Single edits to a minibinder against a carboxyltransferase domain

The starting design is an 86-residue minibinder modelled against a carboxyltransferase domain-containing protein from Actinomycetota. All structures and effects on binding described here come from computation, not from experiment.

Target sequence: MLVRRYGWDGLLLEVDDPAAWFRALRAARERGALSCEEIVPAARTVLLRGVRGEPRWAELAPAAAPPAPPQQVDVPVHWDGPDHDAVAAAWQTDPARVLRETVFTVAFCGFAPGFGYLTGLPERRWLPRLASPRTRVPAGSVALAGPYAGIYPRSSPGGWQLVGRTDAVLFDLDREPPALLAPGTLVRFTDA

Starting design: GALDYLFKIFPSEDGKKYFIKDKLSGEIIEITKEQYEALLKVRDGKFEPTEENLDIIYHLLAEIENVNPTPMAILFAVLKKYIYKR

Predicted starting complex, target first:
């Protein structure tokens, strides 16, 4: 683990398992062992912002024992995305079958409220992002890029390959928590 | 603020192009003039989170994400207080 200071109150952790560190640091903040305003996991890092005091990393490190059973979310999908047939050709099989047979995990969140980066896809299935993002990707689009699957929570530009759509609501300020997906959540795609 | 610690935004020498650099990775991404000006307003504490201005930010995040999701996630966290505003 490598720790870098960013300004007077920021710390960037370079770690092998950002999801495990995110869960441990969040739990530590809830019990008062860590004082910070924000904890941001990404692919290989965890950013702490607004840190007060000196974190005692040995006391904050994730435990070796497995955490409590993760939450699971089923996402019903209509498999009618504009890139569905291209992905089917590249994989020489039905993308719906591949995604239904994969249990995904939310690795981290970003881009837009409610967007989760889902891992679990085997490397042979990894697809490039488009050379240029589409100007408009419809809300609910189910998409693939590199090691990730994801679901666009709102209409927005995006460069992922689109295999389907869902009516699931990824982000709603009237919910607690507002986002359907959080790091560590298991996601299963089903037929709508 | 946090934007300046994590990113550098700058025009080209001739002033015709605009860029964001992720200071951690060293990656440089060309951005639009509108995106550059929005980021200056964020840096200076003058950003108004109107629907139009947030759309500029979402386009920016999409362009960065298409190159590398890590600096996008970090920038998203910096901008989160504007994005989550009711």
């Amino acid at each position: 683990m490598l720790v870098r200071r960013y300004g007077w109150d920021g710390l960037l952790l370079e770690v092998d398992d950002p999801a495990a560190w995110f869960r441990a640091l969040r739990a530590a903040r809830e019990r008062g062992a860590l004082s910070c305003e924000e904890i941001v996991p990404a692919a290989r890092t965890v950013l702490l912002r607004g840190v007060r005091g000196e974190p005692r990393w040995a006391e904050l490190a994730p435990a070796a024992a497995p955490p409590a059973p993760p939450q699971q979310v089923d996402v019903p999908v209509h498999w009618d995305g504009p890139d569905h047939d291209a992905v089917a050709a590249a994989w020489q099989t039905d993308p719906a079958r591949v995604l239904r047979e994969t249990v995904f995990t939310v690795a981290f969140c970003g881009f837009a409220p409610g967007f989760g980066y889902l891992t679990g896809l085997p490397e042979r299935r990894w697809l490039p992002r488009l050379a240029s993002p589409r100007t408009r990707v419809p809300a609910g689009s189910v998409a693939l890029a590199g090691p990730y699957a994801g679901i666009y929570p709102r209409s927005s530009p995006g460069g992922w390959q689109l295999v389907g759509r869902t009516d699931a609501v990824l982000f709603d300020l009237d919910r607690e928590p507002p986002a359907l997906l959080a790091p560590g959540t298991l996601v299963r795609f089903t037929d709508a | 603020g946090a934007l300046d610690y994590l990113f550098k935004i700058f025009p080209s020498e001739d002033g015709k192009k605009y860029f964001i650099k992720d200071k951690l990775s060293g990656e440089i991404i060309e951005i639009t003039k509108e995106q550059y000006e929005a980021l200056l307003k964020v840096r200076d504490g003058k950003f108004e989170p109107t629907e139009e201005n947030l759309d500029i930010i979402y386009h920016l995040l999409a362009e960065i994400e298409n190159v590398n999701p890590t600096p996008m996630a970090i920038l998203f966290a910096v901008l989160k207080k504007y994005i989550y505003k009711r």

The binder meets the target mainly through helices 3 and 4. Its Y58, L61, A62, M72 and F76 gather around the target loop running from G110 to P113, while its E65 forms polar contacts with target Y117, R129 and W160. Helix 4 also lies across target V40, A42, L47 and F108, and helix 1 rests on target Y6, G7 and W8. Each variant below makes one edit to the working design, meaning the best design so far, and is compared with it.

T70D replaces a threonine near the start of binder helix 4 that rests against target A42. In the model, this edit seems favorable to binding, and it is carried forward. The aspartate hydrogen bonds to the backbone of target A43, R44 and T45 and to the T45 side chain, and forms a salt bridge with R44. A short, negatively charged side chain probably suits this turn because backbone donors and a positive charge lie close together there.

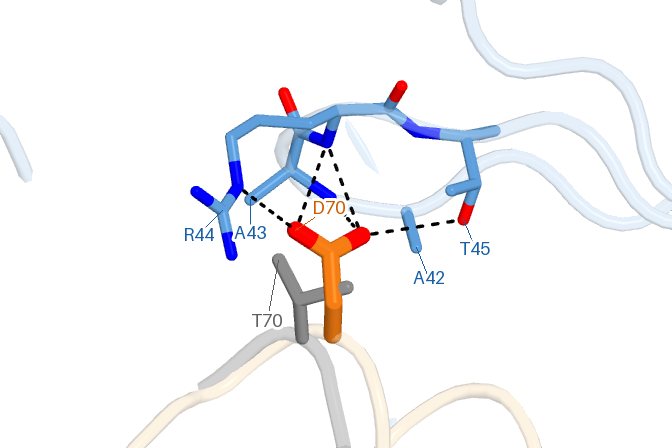
T70D beside target A42, A43, R44 and T45, with the old side chain in gray, the new one in orange and target residues in blue. In every panel, a dashed line is a polar contact in that particular model; the text follows the consensus of the predictions, so the two can differ.

R86K changes the binder's C-terminal arginine, which lies against target L173. The variant is predicted to bind about as strongly as the working design, so arginine stays. Lysine makes no lasting contact with the target, suggesting that the contact with L173 contributes little.

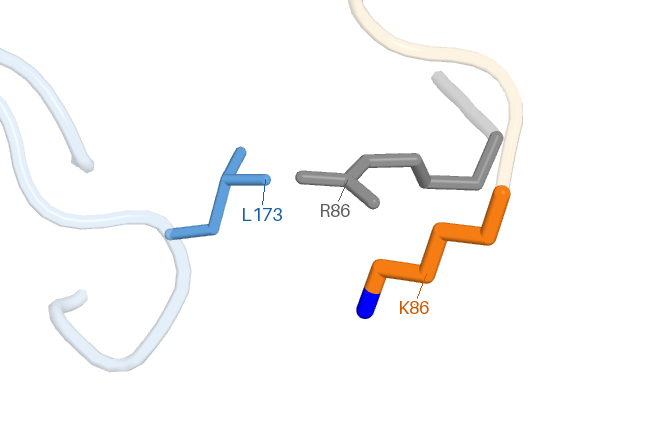
R86K shown with target L173.

N68L alters the binder loop between helices 3 and 4, where the asparagine only grazes target R44. Set against the working design, the variant is judged worse in predicted binding and is dropped. Leucine finds no stable partner, and binder A2 loses its contact with target Y6. A polar residue may be better suited to this spot beside an arginine.

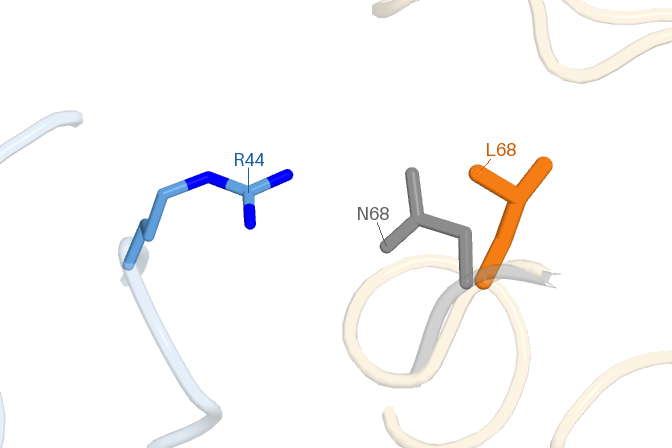
N68L shown with target R44.

N66Y replaces an asparagine in binder helix 3 that brushes target R129 and P133. The computed interface is likely better than that of the working design, and the edit is kept alongside T70D. Tyrosine lies against target R129, while binder Y58 gains contact with target F111 and binder D70 with target A42, although helix 1 gives up some contact with target Y6. The ring plausibly offers the long arginine side chain a broader surface than asparagine can.

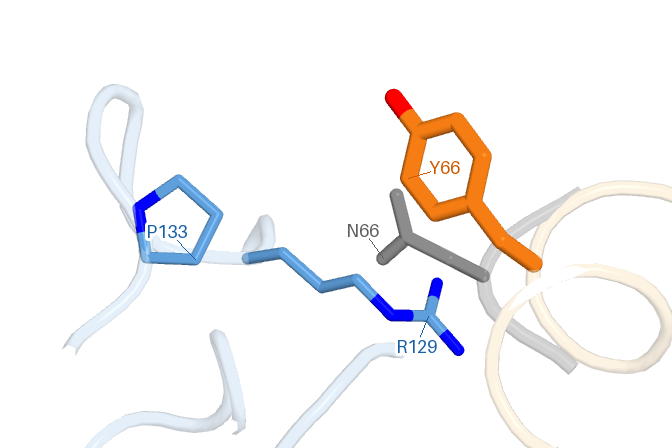
N66Y shown with target R129 and P133.

A73L enlarges an alanine in binder helix 4 that sits against target A42 and F108. Introduced into the binder, it gives a predicted affinity that is severely compromised, and alanine is retained. Leucine additionally reaches target A43 and Y117, but binder E65, Y66 and P69 lose their packing against target Y117, R129 and A43, respectively. The extra bulk appears to make its contacts at the expense of its neighbors.

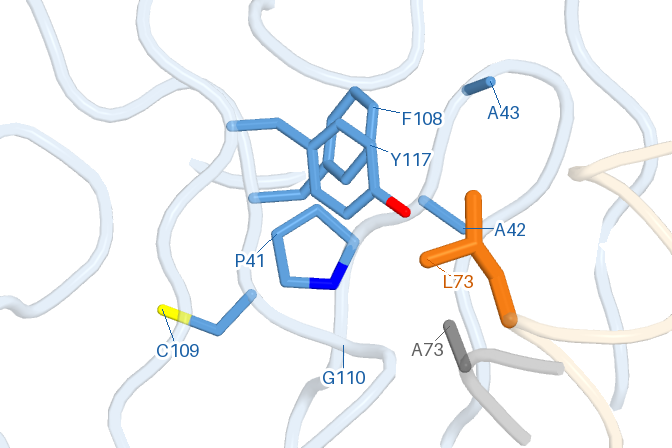
A73L among target residues including A42, A43, F108 and Y117.

L61R puts arginine in place of a leucine in binder helix 3 that contacts target F111. In this model, the edit appears to leave the binder much worse at binding the target, and it is discarded. The complex cannot be placed reliably, so the arginine's contacts are unknown. One likely cost is the exchange of a hydrophobic partner for the phenyl ring for a long, charged side chain.

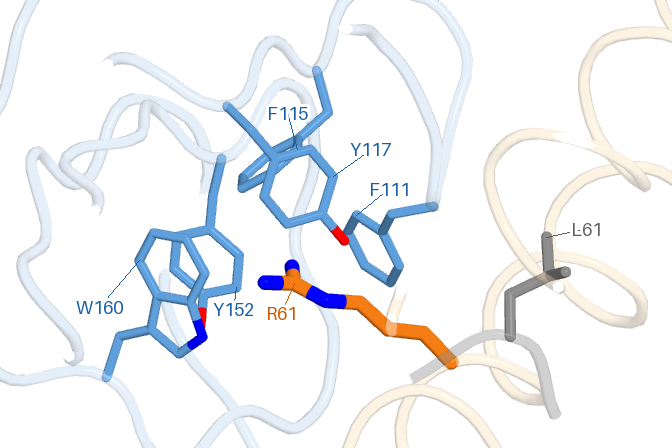
L61R shown with target F111, F115, Y117, Y152 and W160.

F76V shortens a phenylalanine in binder helix 4 that spans target C109, G110, F111, A112 and P113. Placed in the working design, it seems strongly unfavorable to modelled binding and is not kept. Valine reaches only G110 and F111 of that stretch. Binder E65 gains hydrogen bonds to target Y117 and W160, but these apparently cannot make up for a broad ring lying along the loop.

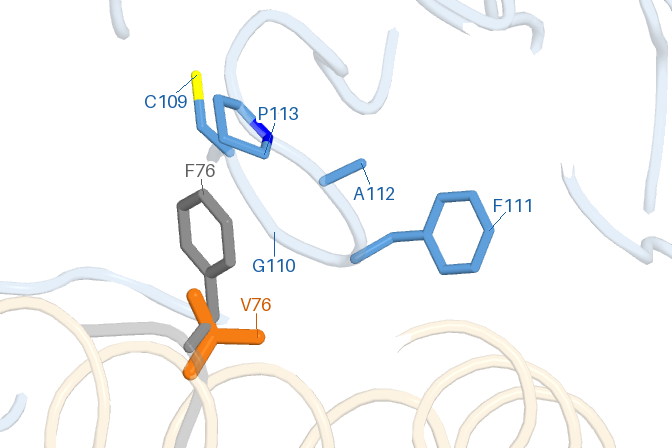
F76V beside the target segment from C109 to P113.

F76R exchanges the same loop-spanning phenylalanine for arginine. This variant is expected to bind far less strongly, and the working design is unchanged. No dependable bound arrangement emerges. Arginine is large, but its charge and flexibility probably make it a poor substitute for a flat ring on a nonpolar surface.

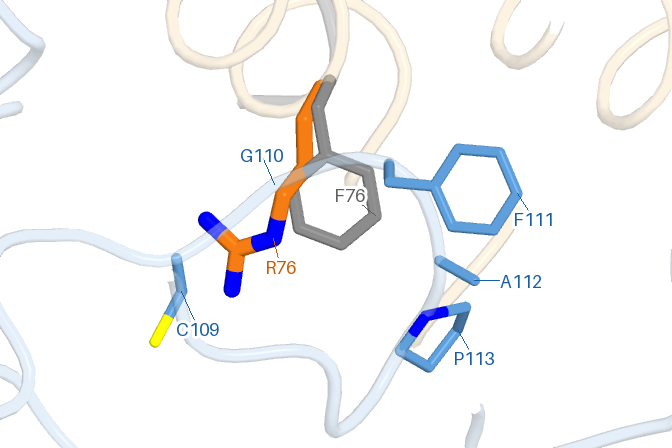
F76R shown with target C109, G110, F111, A112 and P113.

Y58K replaces a tyrosine in binder helix 3 that touches target F111, A112, P113 and R154. Compared with the working design, its computed binding is judged much worse, so tyrosine remains. The binder's position on the target becomes uncertain. Lysine would remove an aromatic surface from the loop and bring a positive charge near target R154, and either could contribute.

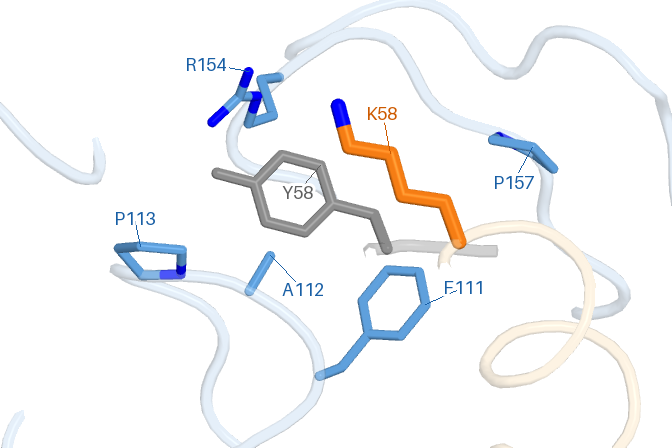
Y58K shown with target F111, A112, P113, R154 and P157.

L61E substitutes glutamate for the binder leucine that rests on target F111. The predicted interface is likely far worse than that of the working design, and the edit is set aside. As with arginine here, the model offers no trustworthy placement. That both charges fare so badly suggests a need for a hydrophobic side chain at this position.

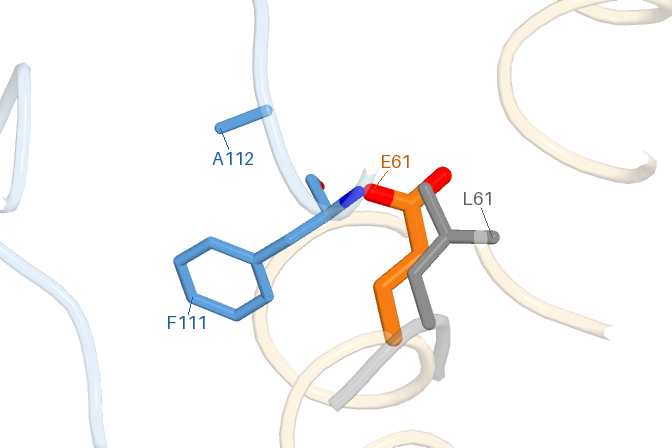
L61E shown with target F111 and A112.

A73Y places an aromatic ring where the binder's alanine meets target A42 and F108. The resulting affinity is predicted to be greatly reduced, and alanine again stays. Like leucine, tyrosine adds contacts with target A43 and Y117, while binder E65 and P69 lose their packing on those residues. Binder Y58 also parts from target F111. Both substitutions point to a space that accommodates only a small side chain.

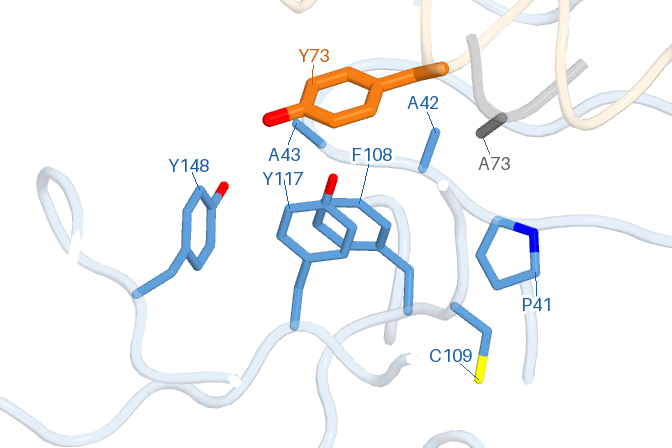
A73Y among target residues including A42, A43, F108, Y117 and Y148.

F76N introduces a small amide in place of the binder ring covering target C109 through P113. In this model, it appears to leave the binder far less able to bind, and it is rejected. Asparagine touches only target G110, and contacts from binder Y58 to target F111 and from binder I83 to target P113 disappear. Together with valine and arginine, it suggests that this position needs both breadth and nonpolar character.

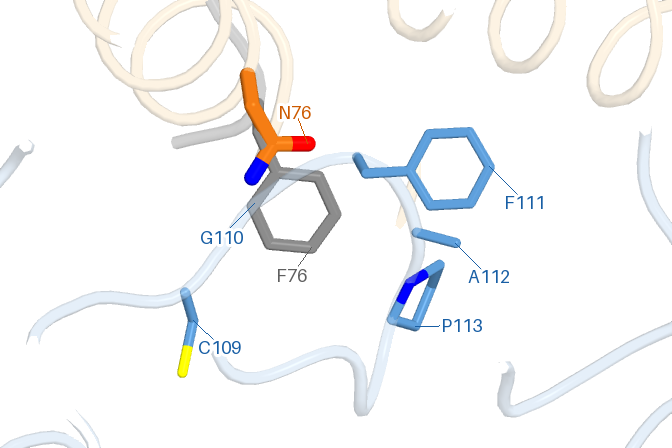
F76N beside target residues C109 through P113.

D70P replaces the binder aspartate that hydrogen bonds to target A43, R44 and T45 and pairs with the charge of R44. The edit seems highly unfavorable to predicted binding, so aspartate is retained. The model does not settle on a credible complex. Proline's side chain can supply neither the hydrogen bonds nor the salt bridge, which probably removes an anchor for helix 4.

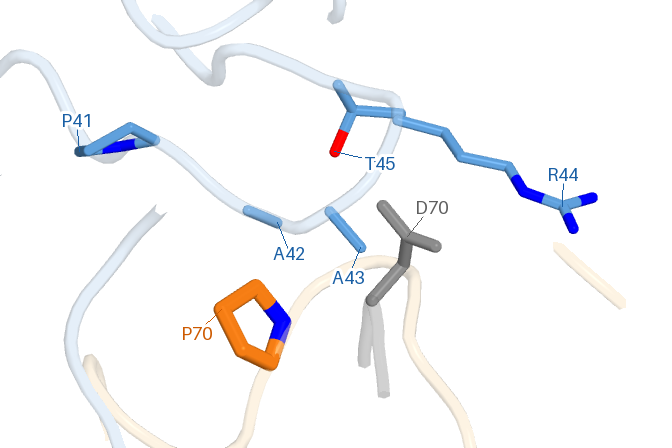
D70P beside the target segment from P41 to T45.

E65F changes a glutamate in binder helix 3 that, in the working design, lies against target Y117 and forms a salt bridge with target R129. The variant is predicted to bind more strongly and becomes the working design. Phenylalanine gives up the salt bridge but nestles among target Y117, Y148 and W160. Target F108 meanwhile gains contact with binder M72 and loses it with binder A73. This aromatic cluster seems to reward a ring more than a charge.

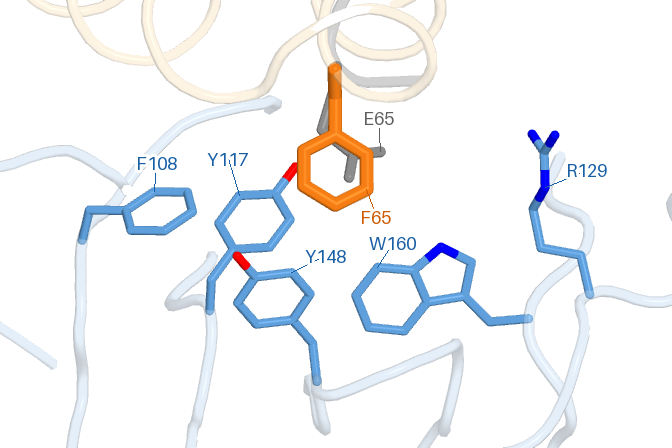
E65F shown with target F108, Y117, R129, Y148 and W160.

F65D swaps that new phenylalanine, seated against target Y117, Y148 and W160, for aspartate. Assessed against the working design, its modelled binding is judged far worse, and phenylalanine is kept. Aspartate hydrogen bonds to target Y117 and W160 and forms a salt bridge with target R129, but no longer packs against Y148 or W160. These polar bonds probably fail to repay the lost packing and the cost of stripping water from a carboxylate.

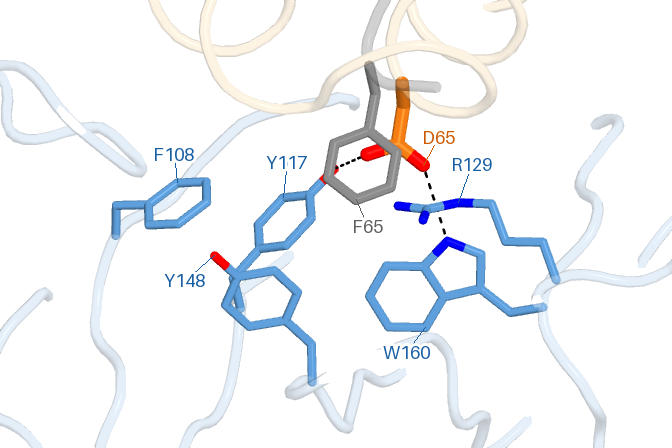
F65D shown with target F108, Y117, R129, Y148 and W160.

K81P replaces a lysine late in binder helix 4 that has no persistent contact with the target. The computed interface is likely better than that of the working design, and the edit is carried forward. Proline makes no lasting contact either, so the contacts do not explain the gain. An effect on the shape or stiffness of the helix end is possible.

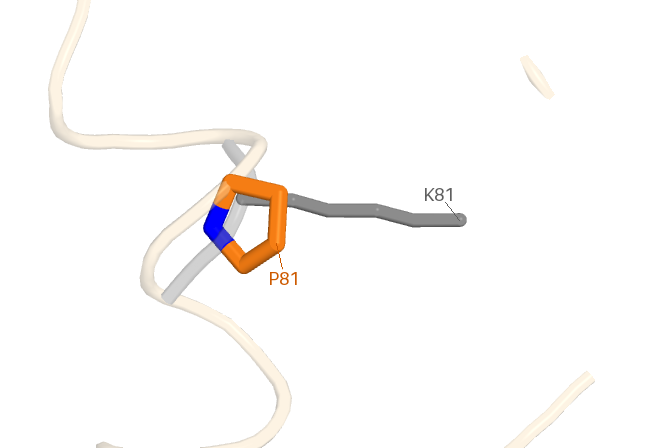
K81P on the binder, with no target residue near enough to be drawn.

F65L puts leucine in place of the binder phenylalanine, which now touches target F108 as well as Y117, Y148 and W160. Introduced into the binder, it gives a sharply lower predicted affinity and is not adopted. Leucine keeps only the contact with Y117, and binder L24 and Y58 also lose contacts. Hydrophobicity alone appears insufficient here, since of the residues tried only phenylalanine spans the aromatic cluster.

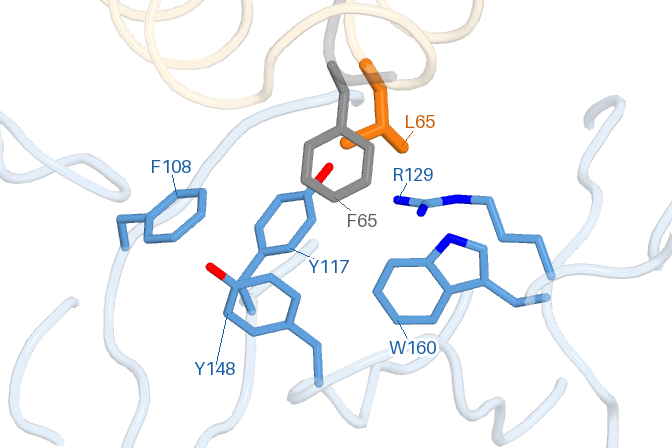
F65L shown with target F108, Y117, R129, Y148 and W160.

The best design overall carries T70D, N66Y, E65F and K81P. It is predicted to bind far better than the starting design, and its interface is modelled with confidence.

Final design: GALDYLFKIFPSEDGKKYFIKDKLSGEIIEITKEQYEALLKVRDGKFEPTEENLDIIYHLLAEIFYVNPDPMAILFAVLKPYIYKR

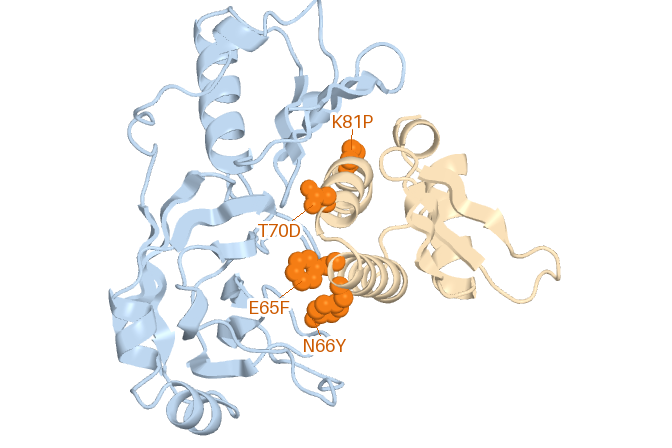
The whole final complex, with the target in pale blue, the binder in pale orange and side chains that differ from the start as orange spheres.

Against this target, the predictions favor a binder that surrounds the loop at target F111 with aromatic and hydrophobic side chains: tyrosine at binder position 58, leucine at 61 and phenylalanine at 76. They also favor phenylalanine at 65 for the cluster of target F108, Y117, Y148 and W160, and tyrosine at 66, which in the final complex lies on target R129 and hydrogen bonds to W160. The main polar anchor appears to be aspartate at 70, matched to the target turn from A43 to T45. Nearby, asparagine at binder position 68, which ends up hydrogen bonded to target R44, is preferred to leucine. Position 73 does best as a small alanine, proline at 81 helps for unclear reasons, and arginine and lysine serve about equally at 86.

The predictions argue against lysine at 58, either charge at 61, smaller or charged replacements for the rings at 65 and 76, proline at 70 and bulk at 73. Added contacts are not enough in themselves: in these models a side chain seems to help when it matches the local chemistry of the target without crowding its neighbors.